Client: The target is an IclR family transcriptional regulator domain-containing protein from Paraburkholderia sediminicola.

Target sequence: MELVVKEFGETASLHVRCGDRRVCVEVVDGTHSVRRVVPLGETLPIYAGESGRILLSGLIDQELQRQLDVAARNGIDCAALGRDVATAQHQGWIIGAGMRTPDVGSISIAIHGATRAVAALTVSGPLNRWTESAMKTALPRLLELIRPISVQFEKLAAE

Starting minibinder: MEDESEDLFFYIADKLLEFAQRARKEFREQGEDFEEFLNDDDYQLYKRLRKFASTPEFKRWRRRR

Structure prediction before any mutation:
């Protein structure tokens, strides 16, 4: 993850699913004085933000529907959330601007275990620097770094 | 190159396993079974990570960290 921050300058974080929550299990701070701070061990509802959508994309059928029902009971727009999850299932990444935290841009990329997302690697920073255009420009290189890791996990699962 | 990808893979695998082991300890302290909490795909990944952590490759990588 240090390579990601060295190349892009923005904070990198790793998130996992635990029940109906998402947990931050690793953070490497961005190199700028003004930067996105992600607390190590931060625990949020699984539907929170881009990372939450990536983690939800690793659930199927009744498991996914149960989490969407939980989100609805907590006042979340489940039509929008469901569309974002479908996008994450289809392409393996989500870019957002101000979704969970105003003025924060975020790319979240799925890391697949056997066949489905088991973790989300997220690069986030101030939206006035980590703009939607900057994130879209960075995306091909981020995918080049991350996709081989999913391939290695798939190989591990096949053993 | 491939070494950078392999290093990142080991790093992420180590963090996933570290989290899982910590969560298992917390579940046990509450009288719960972490492995029963996992869905089938997460359970299989957890088993594979434990097996992978025993390999000479992973142990060599950890010593260099």
């Amino acid at each position: 993850m240090e390579l990601v921050v060295k190349e892009f300058g923005e904070t990198a974080s790793l998130h996992v699913r635990c029940g109906d929550r998402r947990v931050c299990v690793e953070v490497v701070d961005g190199t700028h004085s003004v930067r996105r701070v992600v607390p190590l061990g931060e625990t949020l509802p699984i539907y929170a933000g881009e990372s939450g959508r990536i983690l939800l994309s690793g659930l199927i059928d009744q498991e996914l529907q149960r989490q969407l029902d939980v989100a609805a009971r907590n006042g979340i727009d489940c039509a929008a959330l469901g569309r974002d999850v479908a996008t994450a299932q289809h392409q393996g990444w989500i870019i957002g601007a101000g979704m969970r935290t105003p003025d924060v841009g975020s790319i979240s990329i799925a890391i697949h275990g056997a066949t489905r997302a088991v973790a989300a690697l997220t690069v986030s920073g101030p939206l006035n620097r980590w703009t939607e255009s900057a994130m879209k420009t960075a995306l091909p290189r981020l995918l080049e770094l991350i996709r081989p890791i999913s391939v290695q996990f798939e190989k591990l699962a096949a053993e | 190159m491939e070494d950078e990808s392999e290093d990142l893979f080991f790093y992420i695998a180590d963090k996933l396993l570290e989290f899982a082991q910590r969560a298992r300890k917390e579940f046990r302290e509450q009288g719960e079974d972490f492995e029963e909490f996992l869905n089938d795909d997460d359970y299989q990944l957890y088993k594979r990570l434990r097996k992978f952590a025993s390999t000479p490759e992973f142990k060599r990588w950890r010593r260099r960290r």

Consultant: None of these binders has been made or tested, so every structure and binding effect is a prediction.

Client: Would swapping Ala13Trp, Leu45Met and Arg48Trp in the binder help or hurt the interaction?

Consultant: Hurt, by prediction. Originally, Ala13 and Leu45 both touch the target's Phe153, while Arg48 hydrogen-bonds to the target backbone at Ala157 and Glu159. The variant cannot be placed reliably, so its contacts are unknown. Added bulk may crowd this area, but no single swap can be blamed.

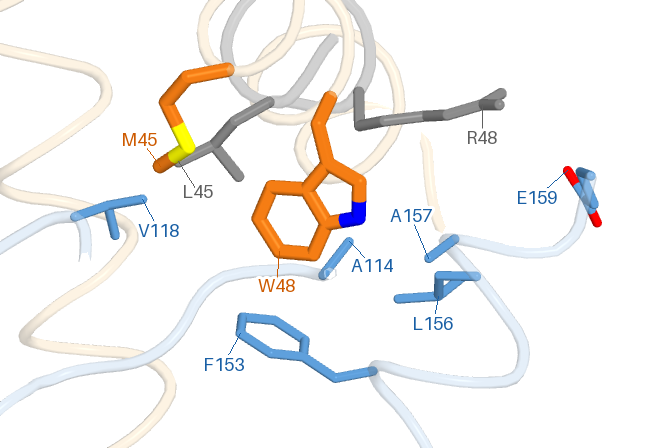
Arg48Trp and Leu45Met near target Val118, Phe153 and Leu156, with old side chains gray, new ones orange and target residues blue. Throughout, dashed lines are the polar contacts of just the one model drawn; only those that persist from model to model count as bonds in the text.

Client: Are Leu8Phe, Asn39Ser and Leu45Ala together likely to harm binding?

Consultant: Yes, the prediction is unfavorable. In the baseline, Leu8 rests against target Met1 and Ile149, Asn39 hydrogen-bonds to target Glu63, and Leu45 covers target Val118 and Phe153. No dependable binding mode emerges. Enlarging one leucine and trimming the other could spoil the hydrophobic fit.

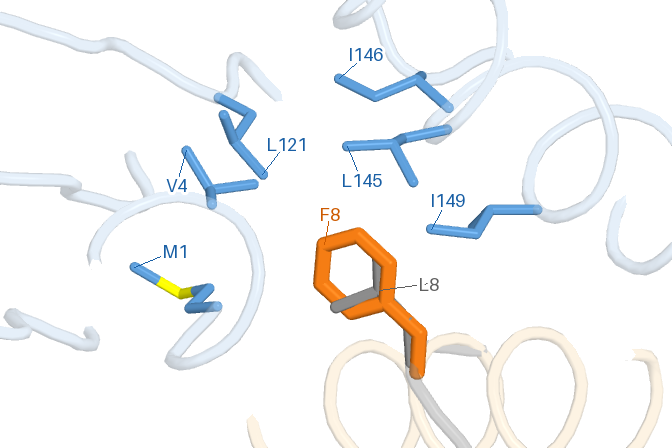
Leu8Phe beside target Met1, Leu145 and Ile149.

Client: Are Glu4Ser, Leu16Asn and Phe52Met expected to increase affinity?

Consultant: No, a decrease is expected. The original residues touch the target's Leu3, Phe153 and Leu156, respectively, and the variant's position is uncertain. Polar asparagine seems a poor partner for the Phe153 ring, though its effect isn't isolated.

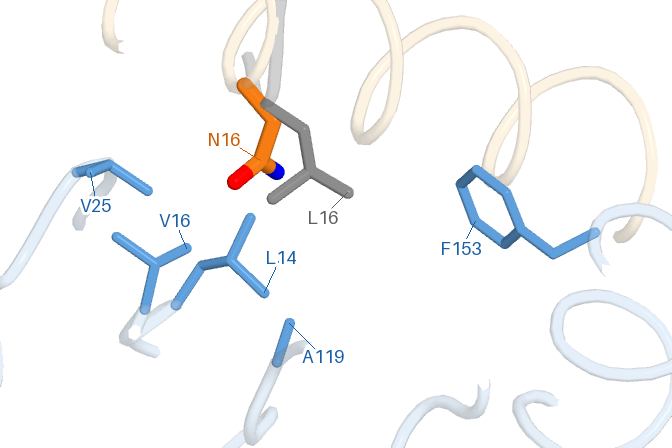
Leu16Asn near target Leu14, Val16 and Phe153, with the variant laid onto the earlier design's pose.

Client: True or false: Phe37Asp, Leu45Phe and Arg48Phe would boost affinity.

Consultant: False; predicted affinity goes down. The binder's Phe37 normally lies against target Cys18 and Gly19. This variant replaces that ring with a charge and puts two new rings on the second helix, one in place of the hydrogen-bonding Arg48. Any of these could matter, and there is no trustworthy structure to decide. The starting design remains the baseline.

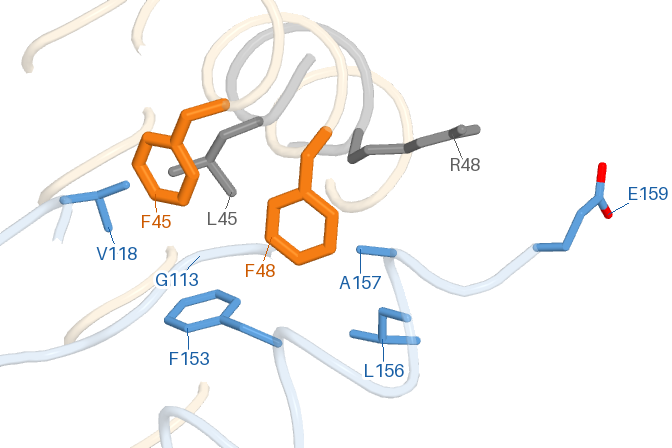
Arg48Phe and Leu45Phe near target Val118, Phe153, Leu156 and Ala157.

Client: Would Ser5Ile help or hurt?

Consultant: It is predicted to help greatly. Ser5 only grazes the target's Pro148, Ile149 and Gln152, whereas isoleucine settles against Pro148. The binder's Met1 also reaches target Gln152, although its Ile12 loses touch with target Ile149. A larger nonpolar side chain probably covers hydrophobic surface that serine leaves bare. This becomes the baseline.

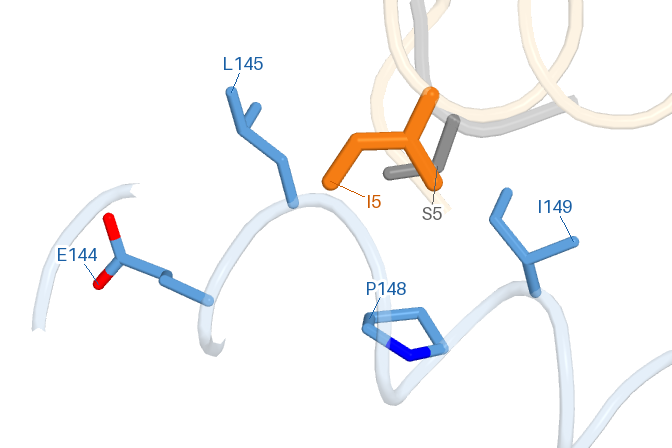
Ser5Ile beside target Leu145, Pro148 and Ile149.

Client: Are Phe9His, Asp41Thr and Asp42Gln likely to be harmful?

Consultant: Yes, very harmful in the prediction. Baseline Phe9 spans target Ile149, Gln152 and Phe153, while Asp41 and Asp42 form salt bridges with target Arg116 and Arg17, respectively. The variant has no reliable placement. It makes a hydrophobic contact more polar and removes both charges at once, so the cause stays open.

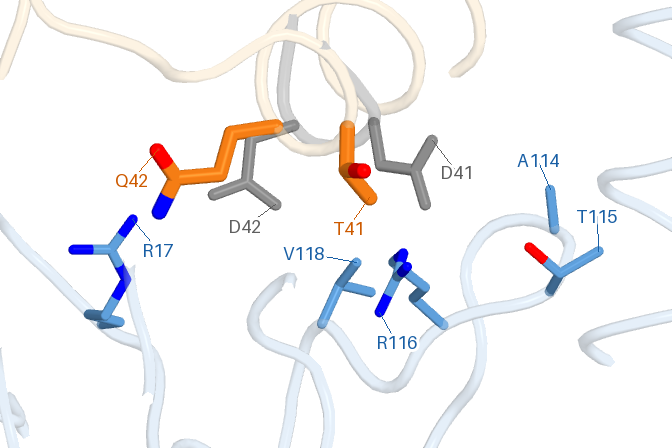
Asp41Thr and Asp42Gln near target Arg17, Thr115 and Arg116.

Client: Should Met1Glu, Ala13Tyr and Asp41Gln raise affinity?

Consultant: No, a large drop is expected. In the baseline, the binder's Met1 touches target Gln152, Ala13 meets target Phe153, and Asp41 bonds to target Thr115 and Arg116. What replaces these contacts is unclear. Tyrosine may be too big where alanine fits, and neutral glutamine cannot keep a salt bridge, but neither is tried alone.

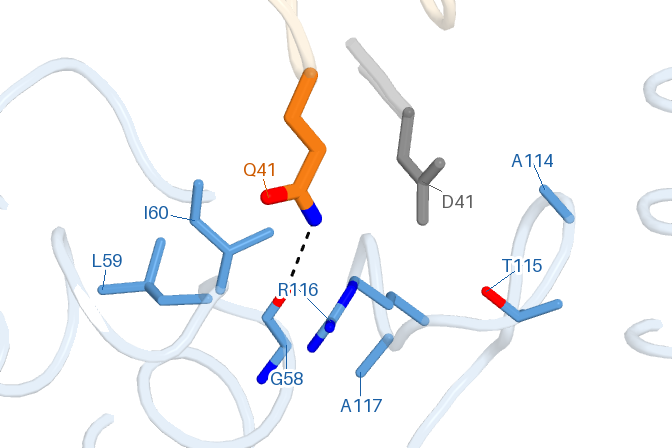
Asp41Gln near target Ala114, Thr115 and Arg116.

Client: True or false: Arg48Trp by itself would boost affinity.

Consultant: False; predicted affinity falls sharply. Arginine runs along target Leu156, Ala157 and Glu159, hydrogen-bonding to the backbone of the last two. Tryptophan instead touches target Phe153 and Leu156 and bonds to the Leu156 backbone. Those new contacts evidently don't compensate. I infer that a flexible, positive side chain suits the end of this target helix, where backbone carbonyls are exposed.

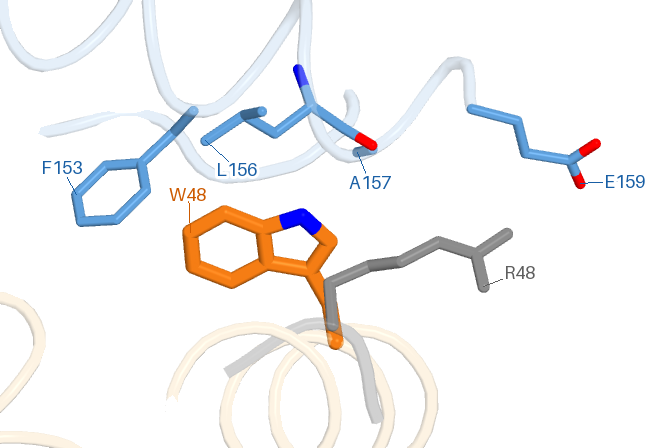
Arg48Trp near target Phe153, Leu156, Ala157 and Glu159.

Client: Would Phe9Met alone help or hurt?

Consultant: On this baseline, it is predicted to hurt badly. Phenylalanine lies across target Ile149, Gln152 and Phe153, and with methionine the binder has no well-defined position. Both side chains are hydrophobic, and the contacts don't explain so large a loss.

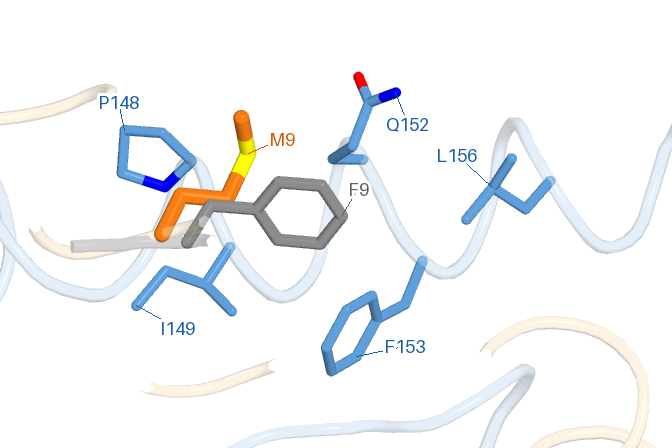
Phe9Met beside target Ile149, Gln152 and Phe153.

Client: Are Ile5Met, Leu8Asp and Ala13Val likely to harm binding?

Consultant: Yes, severely, according to the prediction. The baseline residues meet the target's Pro148, its Met1 and Ile149, and its Phe153, respectively. The variant's arrangement is unresolved. Burying aspartate in Leu8's greasy surroundings is a plausible cost, though the other swaps may contribute.

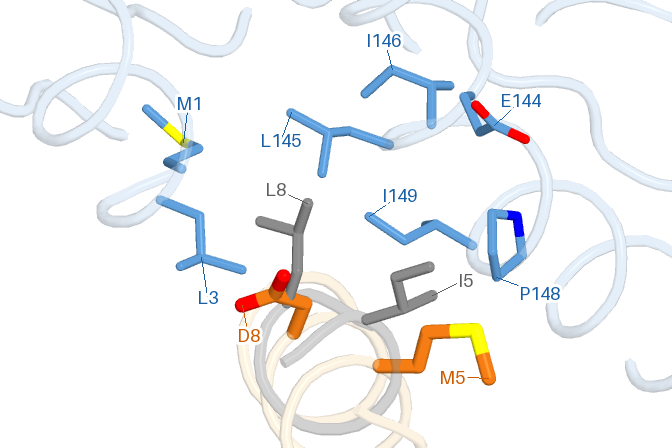
Leu8Asp and Ile5Met near target Met1, Leu145, Pro148 and Ile149.

Client: Are Tyr11Glu, Phe37Tyr and Arg48Lys expected to increase affinity?

Consultant: No, little change is expected. Position 11 trades a hydrogen bond with target Glu26 for one with the backbone of target Met1, and brings a negative charge close to Glu26. Tyr37 loses phenylalanine's hold on target Cys18 and Gly19. Lys48 keeps much of arginine's role, touching target Leu156 and Ala157 and bonding to the Glu159 backbone. Gains and losses may cancel, and the baseline stays.

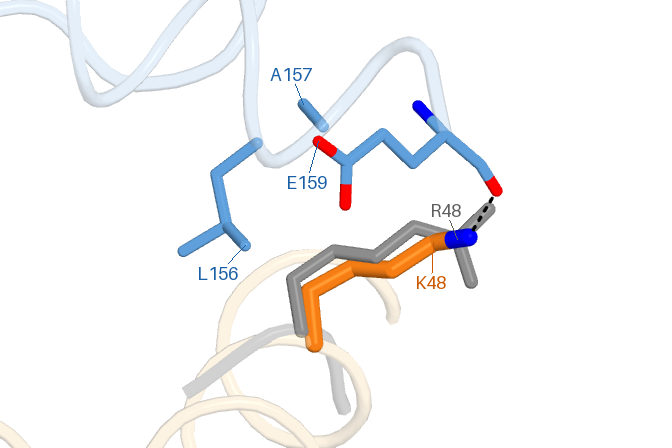
Arg48Lys near target Leu156, Ala157 and Glu159.

Client: True or false: Leu16Tyr would boost affinity.

Consultant: False; the computed affinity drops steeply. Leu16 sits against target Phe153, and the tyrosine variant finds no convincing fit. Taken with the earlier asparagine variant, this suggests that the site prefers a medium-sized, wholly nonpolar side chain.

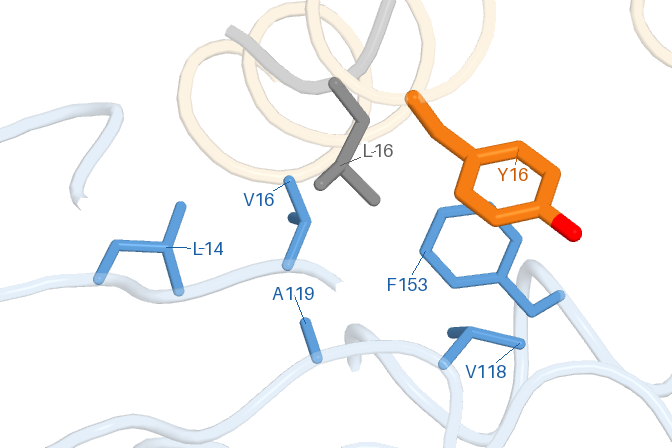
Leu16Tyr among target Leu14, Val16, Ala119 and Phe153.

Client: Would Asp41Glu help or hurt?

Consultant: Help, the prediction says. Aspartate hydrogen-bonds to target Thr115 and forms a salt bridge with Arg116. Glutamate keeps the bridge and bonds to the target backbone at Ala114, Thr115 and Arg116. Its extra carbon probably lets the carboxylate reach that loop's amide groups. Elsewhere, the binder's Ile12 regains target Ile149, and its Arg48 loses the bond to target Glu159. This is the new baseline.

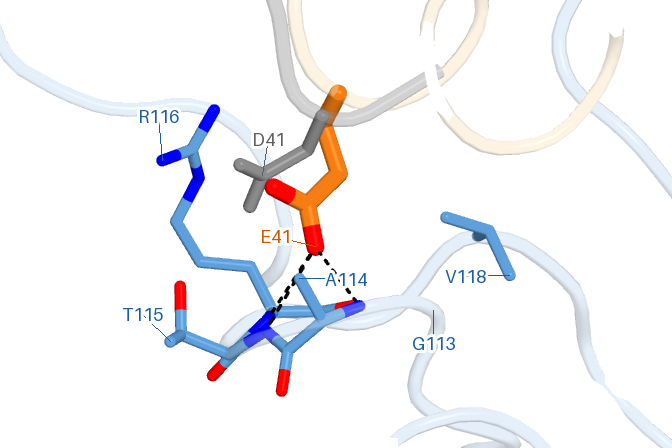
Asp41Glu beside target Ala114, Thr115 and Arg116.

Client: Are Asn39Ser, Asp42Gln and Arg48Lys likely to be harmful?

Consultant: No, they are predicted to be beneficial. Ser39 gives up asparagine's bond to target Glu63. Gln42 exchanges the salt bridge with target Arg17 for a hydrogen bond to its backbone, and touches target Val118. Lys48 restores the bond to the target's Glu159 backbone.

The binder's Phe27 and Phe34 also reach target Cys18 as its Phe19 moves off, and Phe37 forms a backbone-to-backbone hydrogen bond with target Gly19. Backbone bonding may explain the gain, but the credit is shared. All three swaps carry forward.

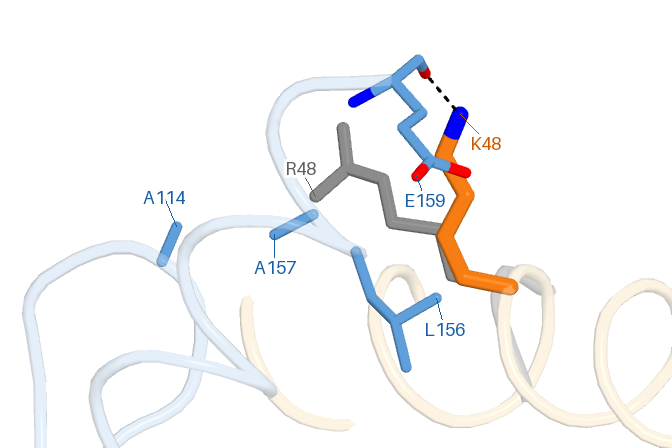
Arg48Lys beside target Leu156, Ala157 and Glu159.

Client: Are Asp3Pro, Phe9Met and Leu38Val expected to increase affinity?

Consultant: Yes, an increase is expected. Position 3 makes no lasting contact before or after, position 38 still just brushes target Arg17, and Met9 meets the same target residues as phenylalanine. The binder's Met1 gains target Pro148 and its Phe19 returns to target Cys18, while Phe34 and Phe37 leave Cys18 and Ile12 leaves target Ile149.

These shifts don't clearly explain the improvement. Phe9Met alone was predicted to be very damaging earlier, so its effect apparently depends on the surrounding sequence. This variant becomes the baseline.

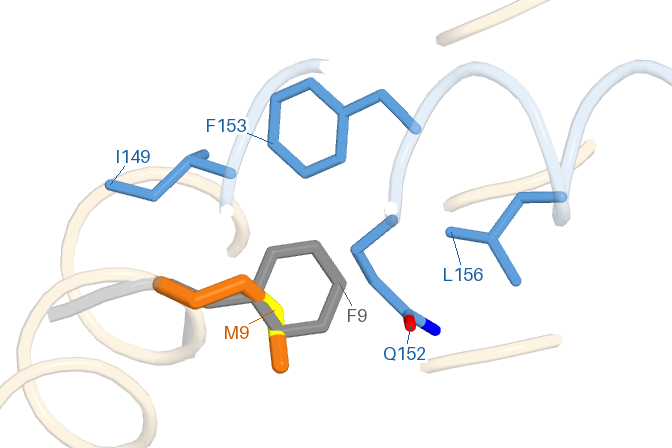
Phe9Met near target Ile149, Gln152, Phe153 and Leu156.

Client: True or false: Met9Ile, Tyr46Asp and Phe52Asp would boost affinity.

Consultant: False; predicted affinity stays about level. Ile9 keeps target Ile149 and Gln152 but trades Phe153 for Pro148. Asp46 loses only a faint contact with target Val16, and Asp52 still touches target Leu156. Nearby, the binder's Leu8 picks up target Leu145, and its Ile12 shifts from target Ile111 toward Met1 and Leu14. Positions 46 and 52 seem tolerant in this combination. The baseline is unchanged.

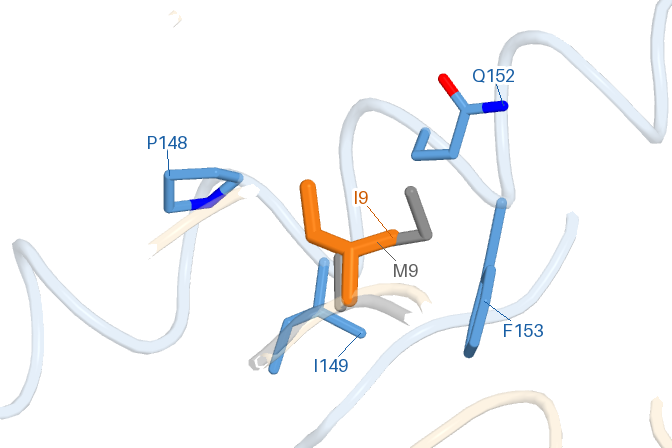
Met9Ile near target Pro148, Ile149, Gln152 and Phe153.

Client: Would Leu49Lys help or hurt?

Consultant: It is predicted to hurt a great deal. Leucine lightly touches target Phe153 and Leu156, whereas lysine presses against Phe153. The binder's Leu45 gains target Gly113, but its Leu16 loses target Leu14. Placing a charge beside this hydrophobic surface probably costs more than the closer contact returns.

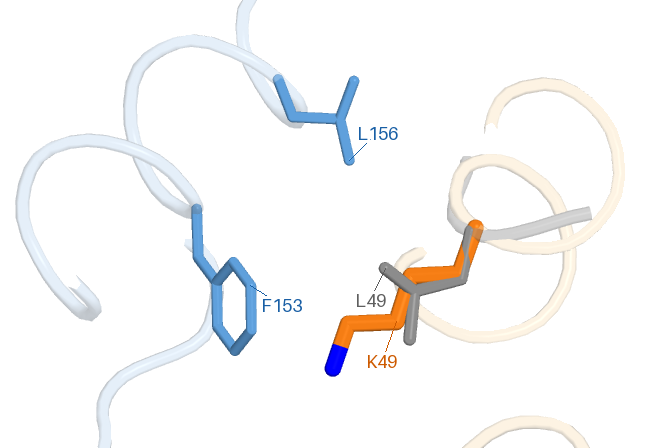
Leu49Lys beside target Phe153 and Leu156.

Client: Which design comes out best overall?

Consultant: The one carrying Asp3Pro, Ser5Ile, Phe9Met, Leu38Val, Asn39Ser, Asp41Glu, Asp42Gln and Arg48Lys. It is predicted to bind far better than the start, and its interface is modelled with confidence.

Final sequence: MEPEIEDLMFYIADKLLEFAQRARKEFREQGEDFEEFVSDEQYQLYKKLRKFASTPEFKRWRRRR

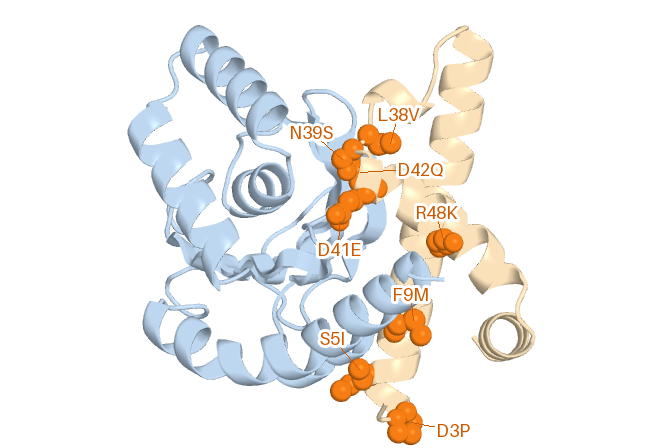
The whole final complex, with the target pale blue, the binder pale orange and the side chains that differ from the start as orange spheres.

Client: So what does this target want from a binder?

Consultant: The predictions favor a hydrophobic core around target Ile149 and Phe153, built from binder positions 8, 9, 12, 13, 16 and 45. Leucine suits 8, 16 and 45, with isoleucine at 12 and small alanine at 13, though most of these are never varied alone. Position 9 takes phenylalanine, methionine or isoleucine, depending on context. Isoleucine at 5 extends the core over target Pro148, and binder Phe19 covers the target's Val16, Cys18 and Val25.

Around that core, they favor polar side chains that reach the target backbone. The clearest is glutamate at 41, for the loop from Ala114 to Arg116. Glutamine at 42 reaches target Arg17, and lysine or arginine at 48 suits the helix end near target Glu159.

They disfavor tryptophan at 48, tyrosine at 16 and lysine at 49, and more tentatively a charge at 8 or extra bulk at 13. A swap's predicted effect can also change with the rest of the sequence, so it needs rechecking on each new baseline.